The target is an S-protein homolog from Maleae.

Target sequence: MKGTILRQFSYSLLLLVFSICPSTSDIFPGKKHFVRVVNDLEAKRLDVHCYSADDVIDRTLSTKGEQLEFEFRSVVNTYWNCSMNSVVGHVEIEAYISEDPLIDECGGVHCIWNAREDGIYLYRIKHSDYVKKYDWIPKPLRVRSIKRNVRP

Starting binder sequence: QREALLELEELVRNVMAGGGPEFVREGEELLAELEELMPAAEADPDSRDYKMRYRPTHHETRMLAKRLAAAQ

The two are predicted to dock like this:
């Protein structure tokens, strides 16, 4: 009985690995793509947390001009979301989504995002310009602290 | 999108059955999120609000499963 259970468990683990591991990536290695996040804030740090289905990348970009760039193999279900935090606020963006109009908007194998004081911008390679895609969500503590101090 | 959430729920439950207390605790948090996502998936699975909640849950579930596999 234990031998049968162990074989079932091992077989299930192999099926799980084939089902969870990017088997499509192994059979048809995906095209190499990149996400770049650029700190374009004046004298402010930017904390960046990016994730896909199976990966996490964390980076602190301490000064303007610092950047995070990472590569990945893109298949039909690939996504990368990035959350950003700074003194101007926080936001989560869809940094890469396979087979989405965003990829056409990026215009190449790089999707390049600039964090500016007034929002998060996408660099459109084929247009050589920037388009604001996200606004910061302001930090609520500053507003709440003002209201609380009025009470006493 | 309902089917995708049911697949994640099954994976979470398998991880909880195979892991110790920390896996059970984290799995219960994921099951609670999946339960909240189900009505949203049925109402508007294409909405950005739903997708921005689904992807972190999908990611955390797969990472939890990978942690269990590495611990064995």
């Amino acid at each position: 009985m234990k031998g049968t259970i162990l074989r079932q468990f091992s077989y299930s683990l192999l099926l799980l690995v084939f089902s969870i591991c990017p088997s499509t990536s192994d059979i048809f290695p995906g095209k190499k793509h990149f996400v770049r996040v650029v700190n374009d804030l004046e004298a402010k740090r930017l904390d960046v947390h990016c994730y896909s289905a199976d990966d996490v990348i964390d980076r602190t970009l301490s000064t303007k001009g610092e950047q995070l760039e990472f590569e990945f193999r893109s298949v039909v279900n690939t996504y990368w979301n990035c959350s950003m935090n700074s003194v101007v606020g926080h936001v989560e963006i869809e940094a890469y989504i396979s087979e989405d109009p965003l990829i056409d908007e990026c215009g190449g194998v790089h999707c390049i995002w600039n964090a500016r004081e007034d929002g998060i911008y996408l660099y459109r390679i084929k247009h050589s310009d920037y388009v604001k895609k996200y606004d910061w969500i302001p930090k609520p503590l500053r507003v709440r602290s003002i209201k609380r101090n009025v009470r006493p | 999108q309902r089917e995708a959430l049911l697949e994640l729920e099954e994976l979470v439950r398998n991880v909880m059955a195979g892991g110790g207390p920390e896996f059970v605790r984290e799995g219960e948090e994921l099951l609670a999120e999946l339960e909240e996502l189900m009505p949203a998936a049925e109402a508007d699975p294409d909405s950005r609000d739903y997708k921005m909640r689904y992807r972190p849950t999908h990611h955390e579930t797969r990472m939890l499963a990978k942690r269990l596999a590495a611990a064995q």

All structures and binding outcomes here are computed predictions, and none has been measured.

## Trial 1: position 59

The swap is histidine 59 to phenylalanine, in the binder's third helix. His59 rests against the target's Tyr51, Ser52 and Val56 and hydrogen bonds to the backbone of its Ser52 and Ala53. Owing to this swap, the predicted complex weakens, and the model cannot place the binder reliably. Phenylalanine keeps a ring but lacks histidine's hydrogen-bonding nitrogens, which likely matter here. The starting binder remains the working design.

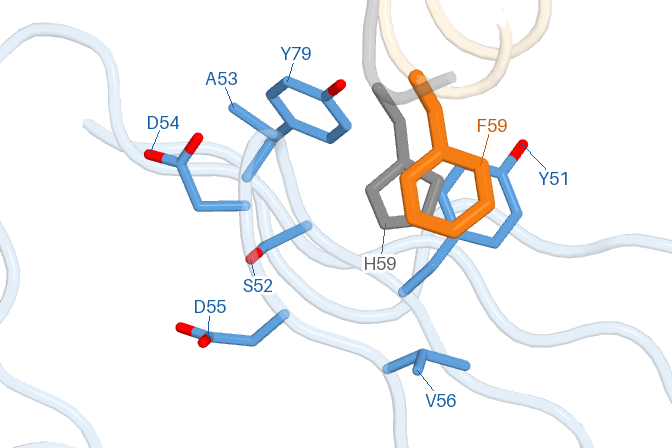
Histidine 59 to phenylalanine near the target's Tyr51, Ser52 and Ala53, with the old side chain gray, the new one orange and target residues blue. These views use one predicted model apiece and draw its polar contacts as dashes; the description keeps to bonds found in a majority of the models.

## Trial 2: positions 48 and 58

The swaps are arginine 48 to aspartate and histidine 58 to tyrosine. Arg48 touches the target's Tyr134, while His58 touches its Ala53 and hydrogen bonds to its Tyr79. Think of the pair as a large downgrade to predicted binding. No dependable pose emerges, and either the reversed charge or the bigger ring could be responsible.

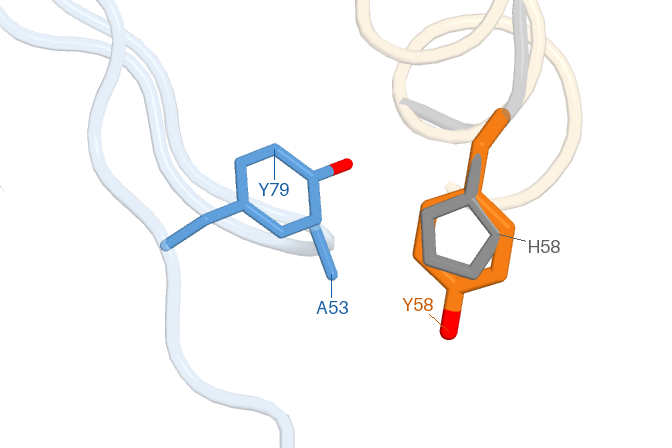
Histidine 58 to tyrosine, overlaid on the earlier pose beside the target's Ala53 and Tyr79.

## Trial 3: positions 59 and 62

This trial takes histidine 59 to tryptophan and arginine 62 to tyrosine. His59 bonds to the target's backbone, and Arg62 forms a salt bridge, a pairing of opposite charges, with the target's Asp54. Next to the working design, the variant is predicted to bind far worse. Its placement is uncertain; the bulky rings may fit poorly where polar contacts had been.

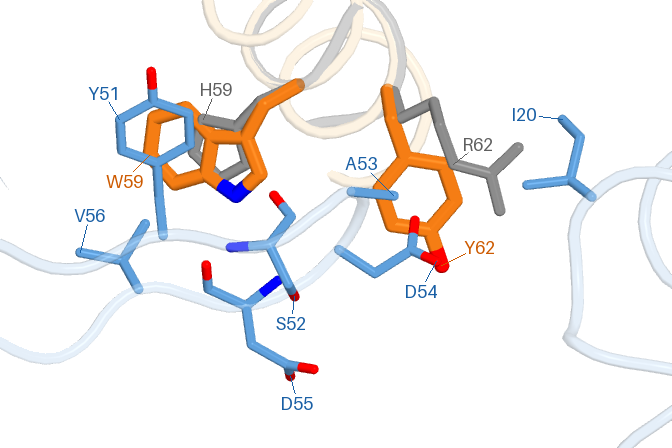
Histidine 59 to tryptophan and arginine 62 to tyrosine, overlaid on the earlier pose near the target's Tyr51 and Asp54.

## Trial 4: position 56

The swap is proline 56 to histidine. Pro56, in the third helix, lies against the target's Tyr51. Per the model, the swap enhances recognition of the target, and it enters the working design.

His56 hydrogen bonds to the target's Glu92, which proline's side chain cannot do, and removing proline may also relieve strain in the helix. As the binder shifts, its Arg48 pairs with the target's Asp100 and its His59 bonds to the target's His49, while its Arg55 loses bonds to the target's Tyr79 and Glu94.

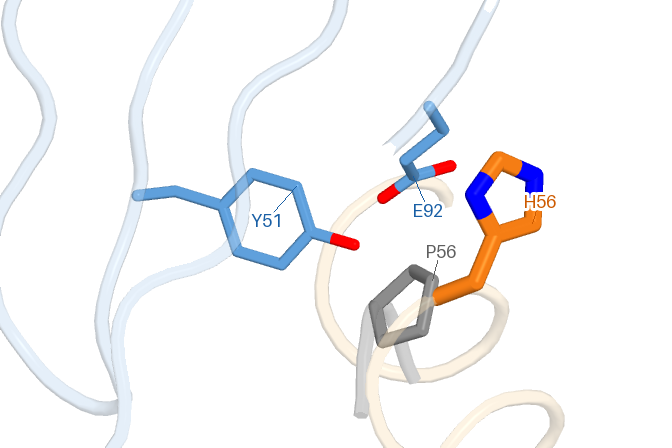
Proline 56 to histidine, with the target's Tyr51 and Glu92.

## Trial 5: positions 56 and 59

The swaps are histidine 56 to arginine and histidine 59 to glutamine. These histidines hydrogen bond to the target's Glu92 and His49, respectively. For this pair, the model expects binding to fall. Arg56 gains a salt bridge with the target's Glu92, but Gln59 misses the target's His49, and the binder's Arg48 leaves the target's Asp100. The new contacts apparently do not repay these losses.

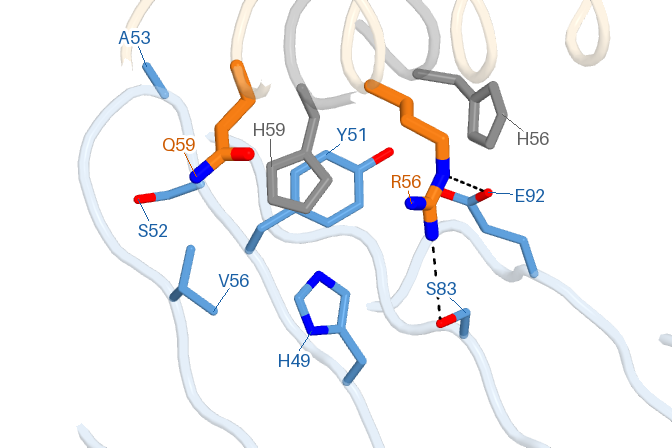
Histidine 56 to arginine and histidine 59 to glutamine, near the target's His49, Tyr51 and Glu92.

## Trial 6: position 59

The swap is histidine 59 to isoleucine, replacing the partner of the target's His49 and Tyr51. Owing to it, the modelled complex weakens. The binder adopts a different pose, with Ile59 against the target's Tyr51, Ser52 and Tyr79. As with phenylalanine, nonpolar contact seems a poor substitute for histidine's hydrogen bonding.

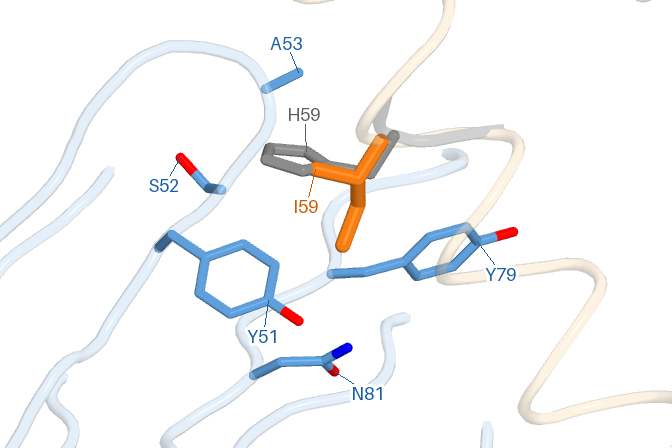
Histidine 59 to isoleucine near the target's Tyr51, Ser52 and Tyr79, with the old binder overlaid on the new pose.

## Trial 7: positions 55 and 59

Here arginine 55 to aspartate accompanies histidine 59 to isoleucine. Arg55 leans on the target's Tyr79, and His59 bonds to the target's His49. Think of this as a severe downgrade to computed binding, with no trustworthy pose. Isoleucine alone costs less, so aspartate likely adds harm, being short and negative near the target's Glu94.

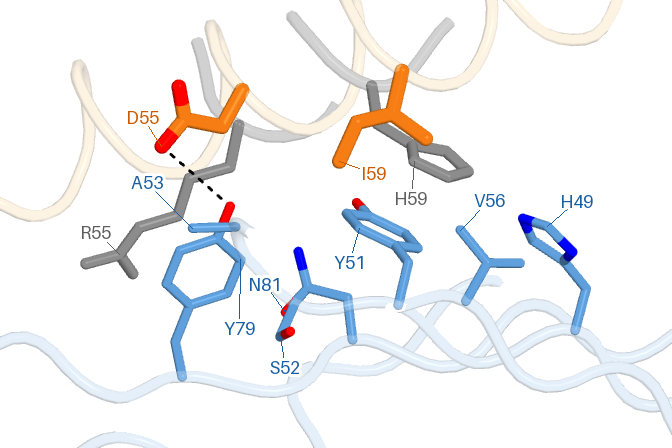
Arginine 55 to aspartate and histidine 59 to isoleucine, near the target's His49, Tyr51 and Tyr79.

## Trial 8: positions 55 and 59

The swaps are arginine 55 to glutamate and histidine 59 to methionine, again at the contacts with the target's Tyr79 and His49. Next to the working design, this variant is expected to bind much worse. The model settles on no clear arrangement. Glutamate's extra length still delivers a negative charge toward an acidic surface, and methionine probably cannot replace histidine's bond.

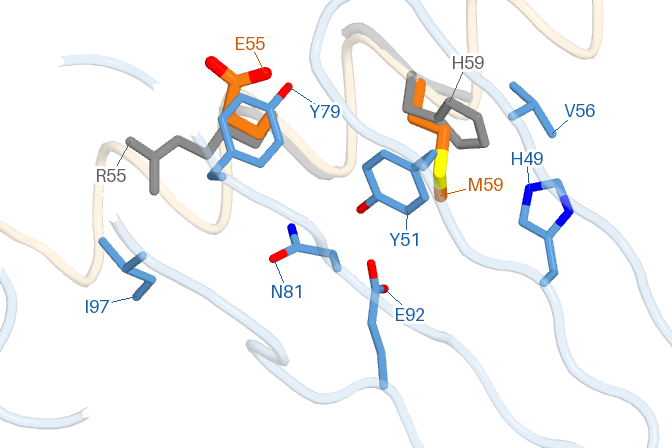
Arginine 55 to glutamate and histidine 59 to methionine, overlaid on the earlier pose near the target's His49 and Tyr79.

## Trial 9: positions 48 and 59

This trial takes arginine 48 to lysine and histidine 59 to proline. Arg48 bridges to the target's Glu94 and Asp100, and His59 meets the target's His49 and Tyr51. Per the model, the pair greatly impairs recognition, leaving the pose unresolved. Lysine keeps the charge, so helix-breaking proline is the likelier cause, though the two are not separated.

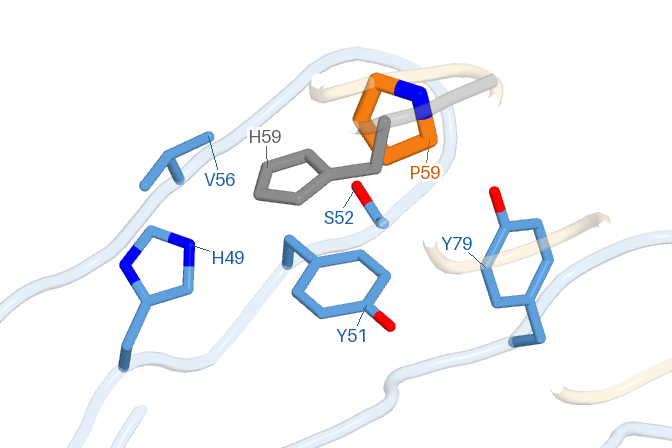
Histidine 59 to proline, near the target's His49 and Tyr51.

## Trial 10: positions 55 and 59

The swaps are arginine 55 to tryptophan and histidine 59 to asparagine. The old residues touch the target's Tyr79 and its His49 and Tyr51, respectively. For these swaps, the model expects binding to fall sharply, and it finds no convincing pose. Tryptophan may be too bulky, or asparagine, though polar, too short.

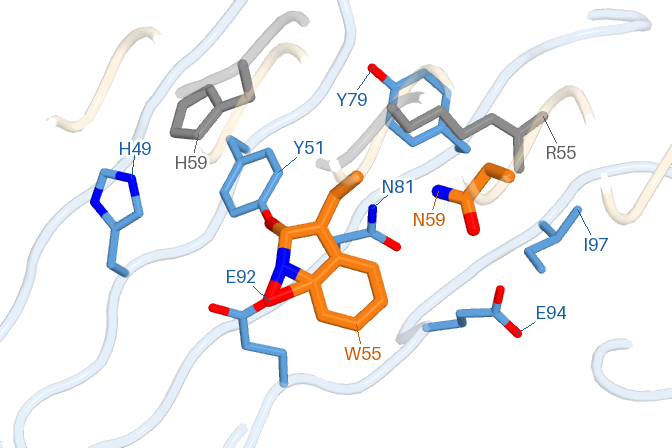
Arginine 55 to tryptophan and histidine 59 to asparagine, near the target's His49, Tyr51 and Tyr79.

## Trial 11: position 48

The swap is arginine 48 to glutamate, at the salt bridges with the target's Glu94 and Asp100. Owing to this swap alone, the predicted complex weakens greatly and has no reliable pose. Attraction to those acids likely turns into repulsion, which would also fit the aspartate result in trial 2.

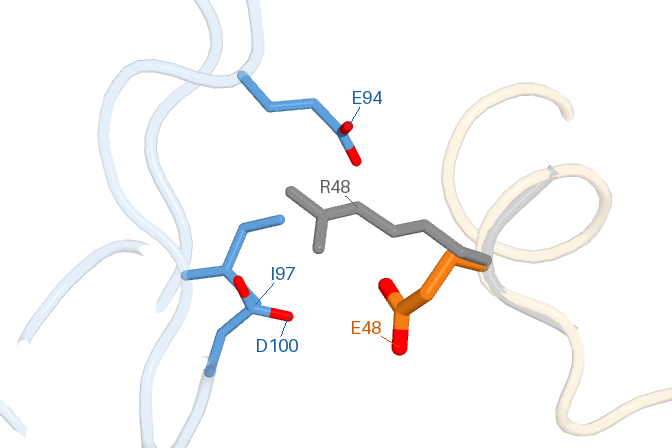
Arginine 48 to glutamate, overlaid on the earlier pose beside the target's Glu94 and Asp100.

## Trial 12: positions 48 and 52

The swaps are arginine 48 to leucine and methionine 52 to phenylalanine. Arg48 pairs with the target's Glu94 and Asp100, and Met52 lies across the target's Glu92 and Glu94. Think of the pair as an upgrade to predicted binding; both join the working design.

Leu48 touches the target's Glu94, while Phe52 spreads over its Asn81, Glu92, Ile93 and Glu94. The binder shifts, and its Lys51 and Arg55 pair with the target's Glu94, though its His59 loses the bond to the target's His49. Broader packing and replacement salt bridges plausibly outweigh the losses, but neither swap can claim the credit alone.

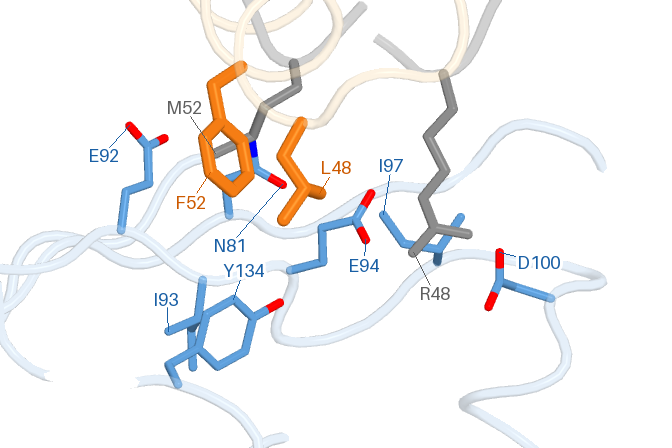
Arginine 48 to leucine and methionine 52 to phenylalanine, near the target's Asn81, Glu92, Ile93 and Glu94.

## Trial 13: positions 52 and 56

This trial takes phenylalanine 52 to histidine and histidine 56 to arginine. Phe52 covers the target's strand surface around Glu92, and His56 now rests on the target's Tyr51. Next to the working design, the variant is predicted to bind worse. His52 touches only the target's Glu92, with which Arg56 forms a salt bridge. That bridge may not compensate for the smaller ring's lost packing.

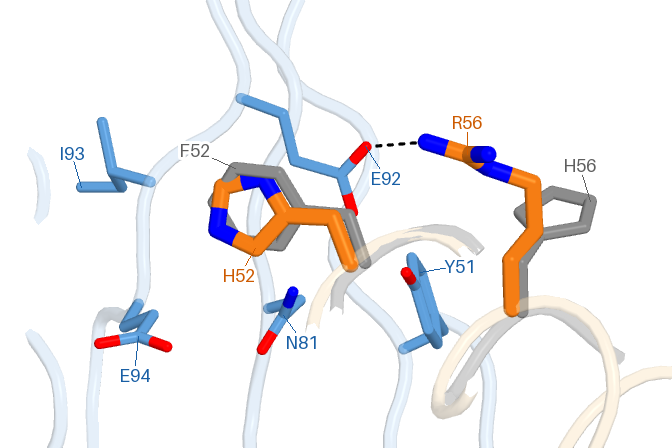
Phenylalanine 52 to histidine and histidine 56 to arginine, near the target's Tyr51, Glu92 and Glu94.

## Trial 14: positions 48 and 72

The swaps are leucine 48 to lysine and glutamine 72 to glutamate. Leu48 touches the target's Glu94, while Gln72, at the binder's tip, has no lasting contact. Per the model, the pair enhances recognition, and both are carried forward.

Lys48 bridges to the target's Asp100, despite lying against its like-charged Arg148. In the shifted pose, the binder's Asp49 pairs with that arginine, and its Phe52 trades the target's Asn81 and Ile93 for Ile146. Engaging this loop probably helps. Glu72 makes no steady contact, so lysine is the likelier contributor, although it is not tested alone.

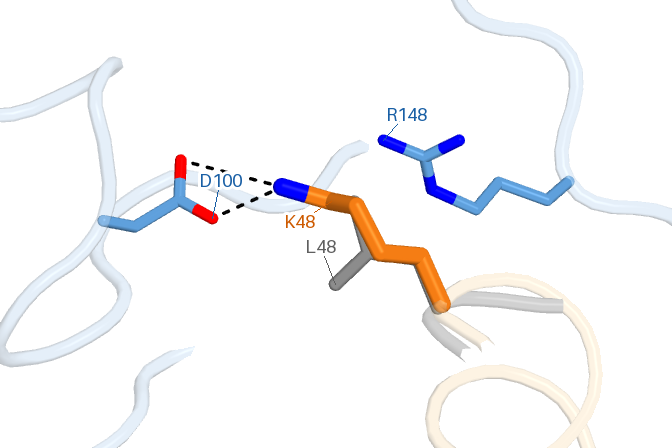
Leucine 48 to lysine beside the target's Asp100 and Arg148, with the old binder overlaid on the new pose.

## Trial 15: position 26

The swap is glutamate 26 to methionine, in the second helix, where Glu26 pairs with the target's Arg144. For this swap, the model expects binding to fall steeply. Met26 finds no stable partner, and the binder's Lys48 leaves the target's Asp100 and Arg148. The lost salt bridge likely helps hold the wider arrangement together.

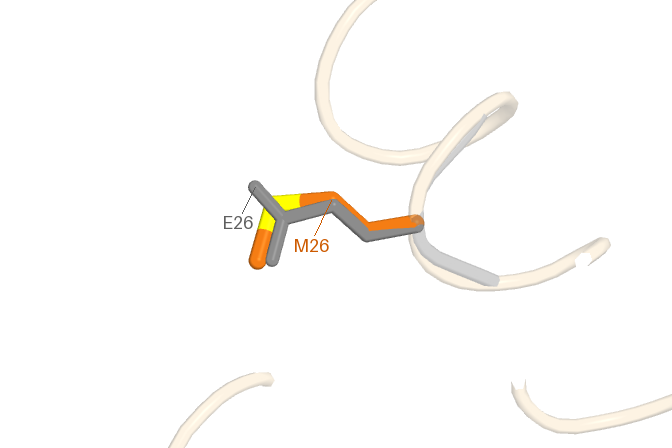
Glutamate 26 to methionine, with the old binder overlaid on the new pose and no target residue close enough to draw.

## Trial 16: positions 49 and 59

The swaps are aspartate 49 to tyrosine and histidine 59 to tyrosine. Asp49 pairs with the target's Arg148, and His59 again bonds to the target's His49. Owing to these swaps, the computed complex weakens greatly, and its geometry becomes uncertain. Losing the charge at 49 or enlarging the ring at 59 could each explain it.

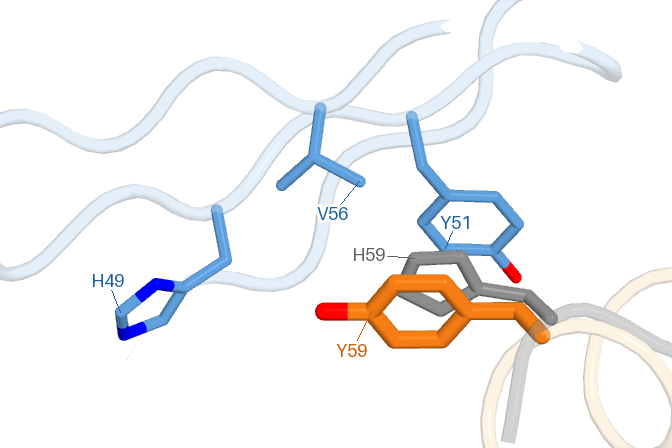
Histidine 59 to tyrosine, near the target's His49, Tyr51 and Val56.

## Trial 17: positions 30 and 48

This trial takes leucine 30 to phenylalanine and lysine 48 to valine. Leu30, in the second helix, grazes the target's Arg144, and Lys48 bridges to the target's Asp100. Think of this as a large downgrade to modelled binding. Phe30 holds no contact, Val48 only brushes the target's Glu94, and the binder's Asp49 and Phe52 lose the target's Arg148 and Ile146, respectively. Disengaging that loop is the likely cost.

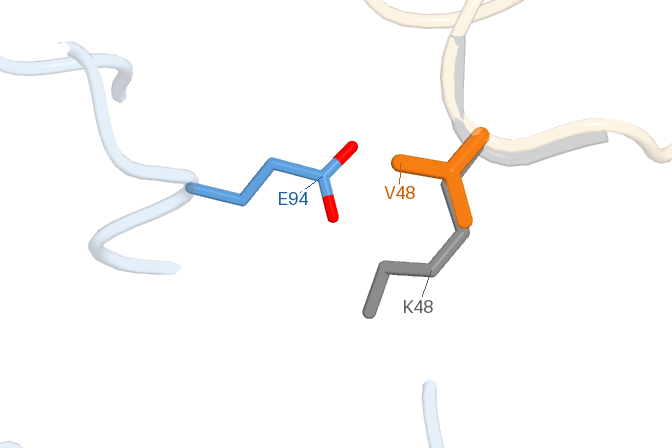
Lysine 48 to valine beside the target's Glu94, with the old binder overlaid on the new pose.

## Trial 18: positions 48 and 52

The swaps are lysine 48 to asparagine and phenylalanine 52 to tryptophan. Lys48 pairs with the target's Asp100, and Phe52 sits among the target's Glu92, Glu94 and residues Ile146 to Arg148. Next to the working design, the variant is expected to bind far worse. Asn48 has no steady partner, Trp52 touches only the target's Glu92, and the binder's His56 loses its bond to that glutamate. Asparagine lacks reach and charge, and tryptophan may not fit.

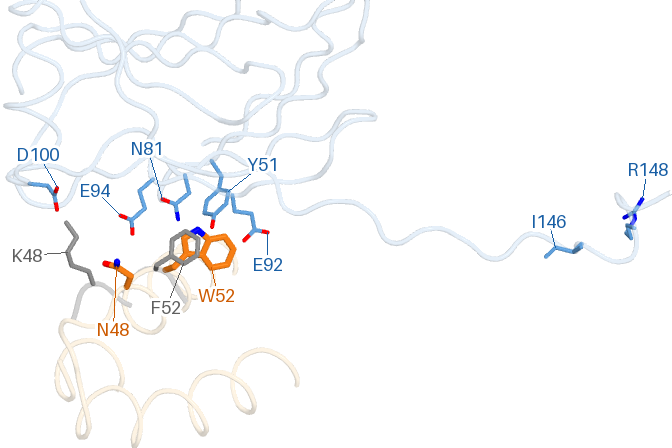
Lysine 48 to asparagine and phenylalanine 52 to tryptophan, near the target's Glu92, Asp100 and Arg148.

## Trial 19: position 53

The swap is arginine 53 to lysine. Arg53, in the third helix, only skims the target's Ser145 and Ile146. Per the model, the swap strongly impairs recognition. Lys53 makes no lasting contact, and the binder shifts, parting its Lys48 from the target's Asp100. Arginine's faint contacts do not explain so large an effect.

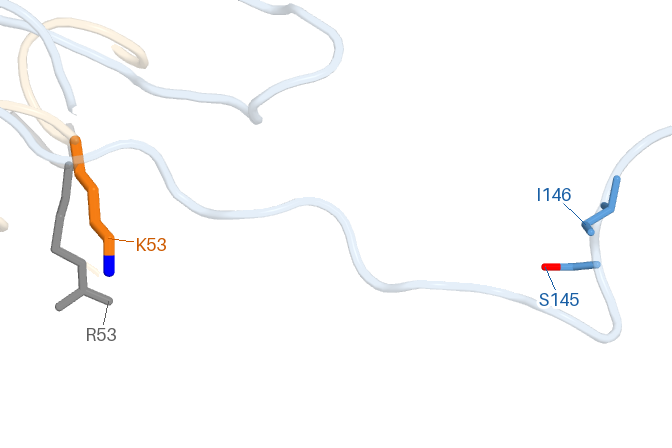
Arginine 53 to lysine, near the target's Ser145 and Ile146.

## What the predictions favor

The best design is the one from trial 14, carrying Lys48, Phe52, His56 and Glu72. It is predicted to bind far better than the starting binder, with a confidently modelled interface.

Final sequence: QREALLELEELVRNVMAGGGPEFVREGEELLAELEELMPAAEADPDSKDYKFRYRHTHHETRMLAKRLAAAE

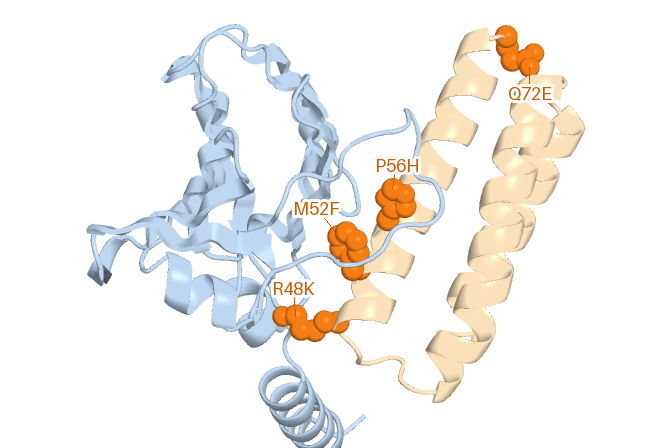
The whole final complex, with the target pale blue, the binder pale orange and side chains that differ from the start as orange spheres.

The predictions favor a binder whose third helix meets the target's strands while acidic side chains hold its basic loop. Phenylalanine suits binder position 52, between the target's Glu92, Glu94 and Ile146. Histidines suit positions 56 and 59, hydrogen bonding to the target's Glu92 and His49; every variant replacing His59 fares worse. Lysine at 48 reaches the target's Asp100, though leucine is tolerated there in another pose. Arginine is favored at 55, against the target's Tyr79, and at 53 for unclear reasons.

The binder's Glu26, Glu29 and Glu60 pair with the target's Arg144, and its Asp49 with the target's Arg148, although only Glu26 is tested alone. The predictions argue against removing that charge, against acids at 48 or 55, and against proline at 56 or 59. More tentatively, since the evidence comes from paired swaps, they disfavor short side chains at 48 and either histidine or tryptophan at 52.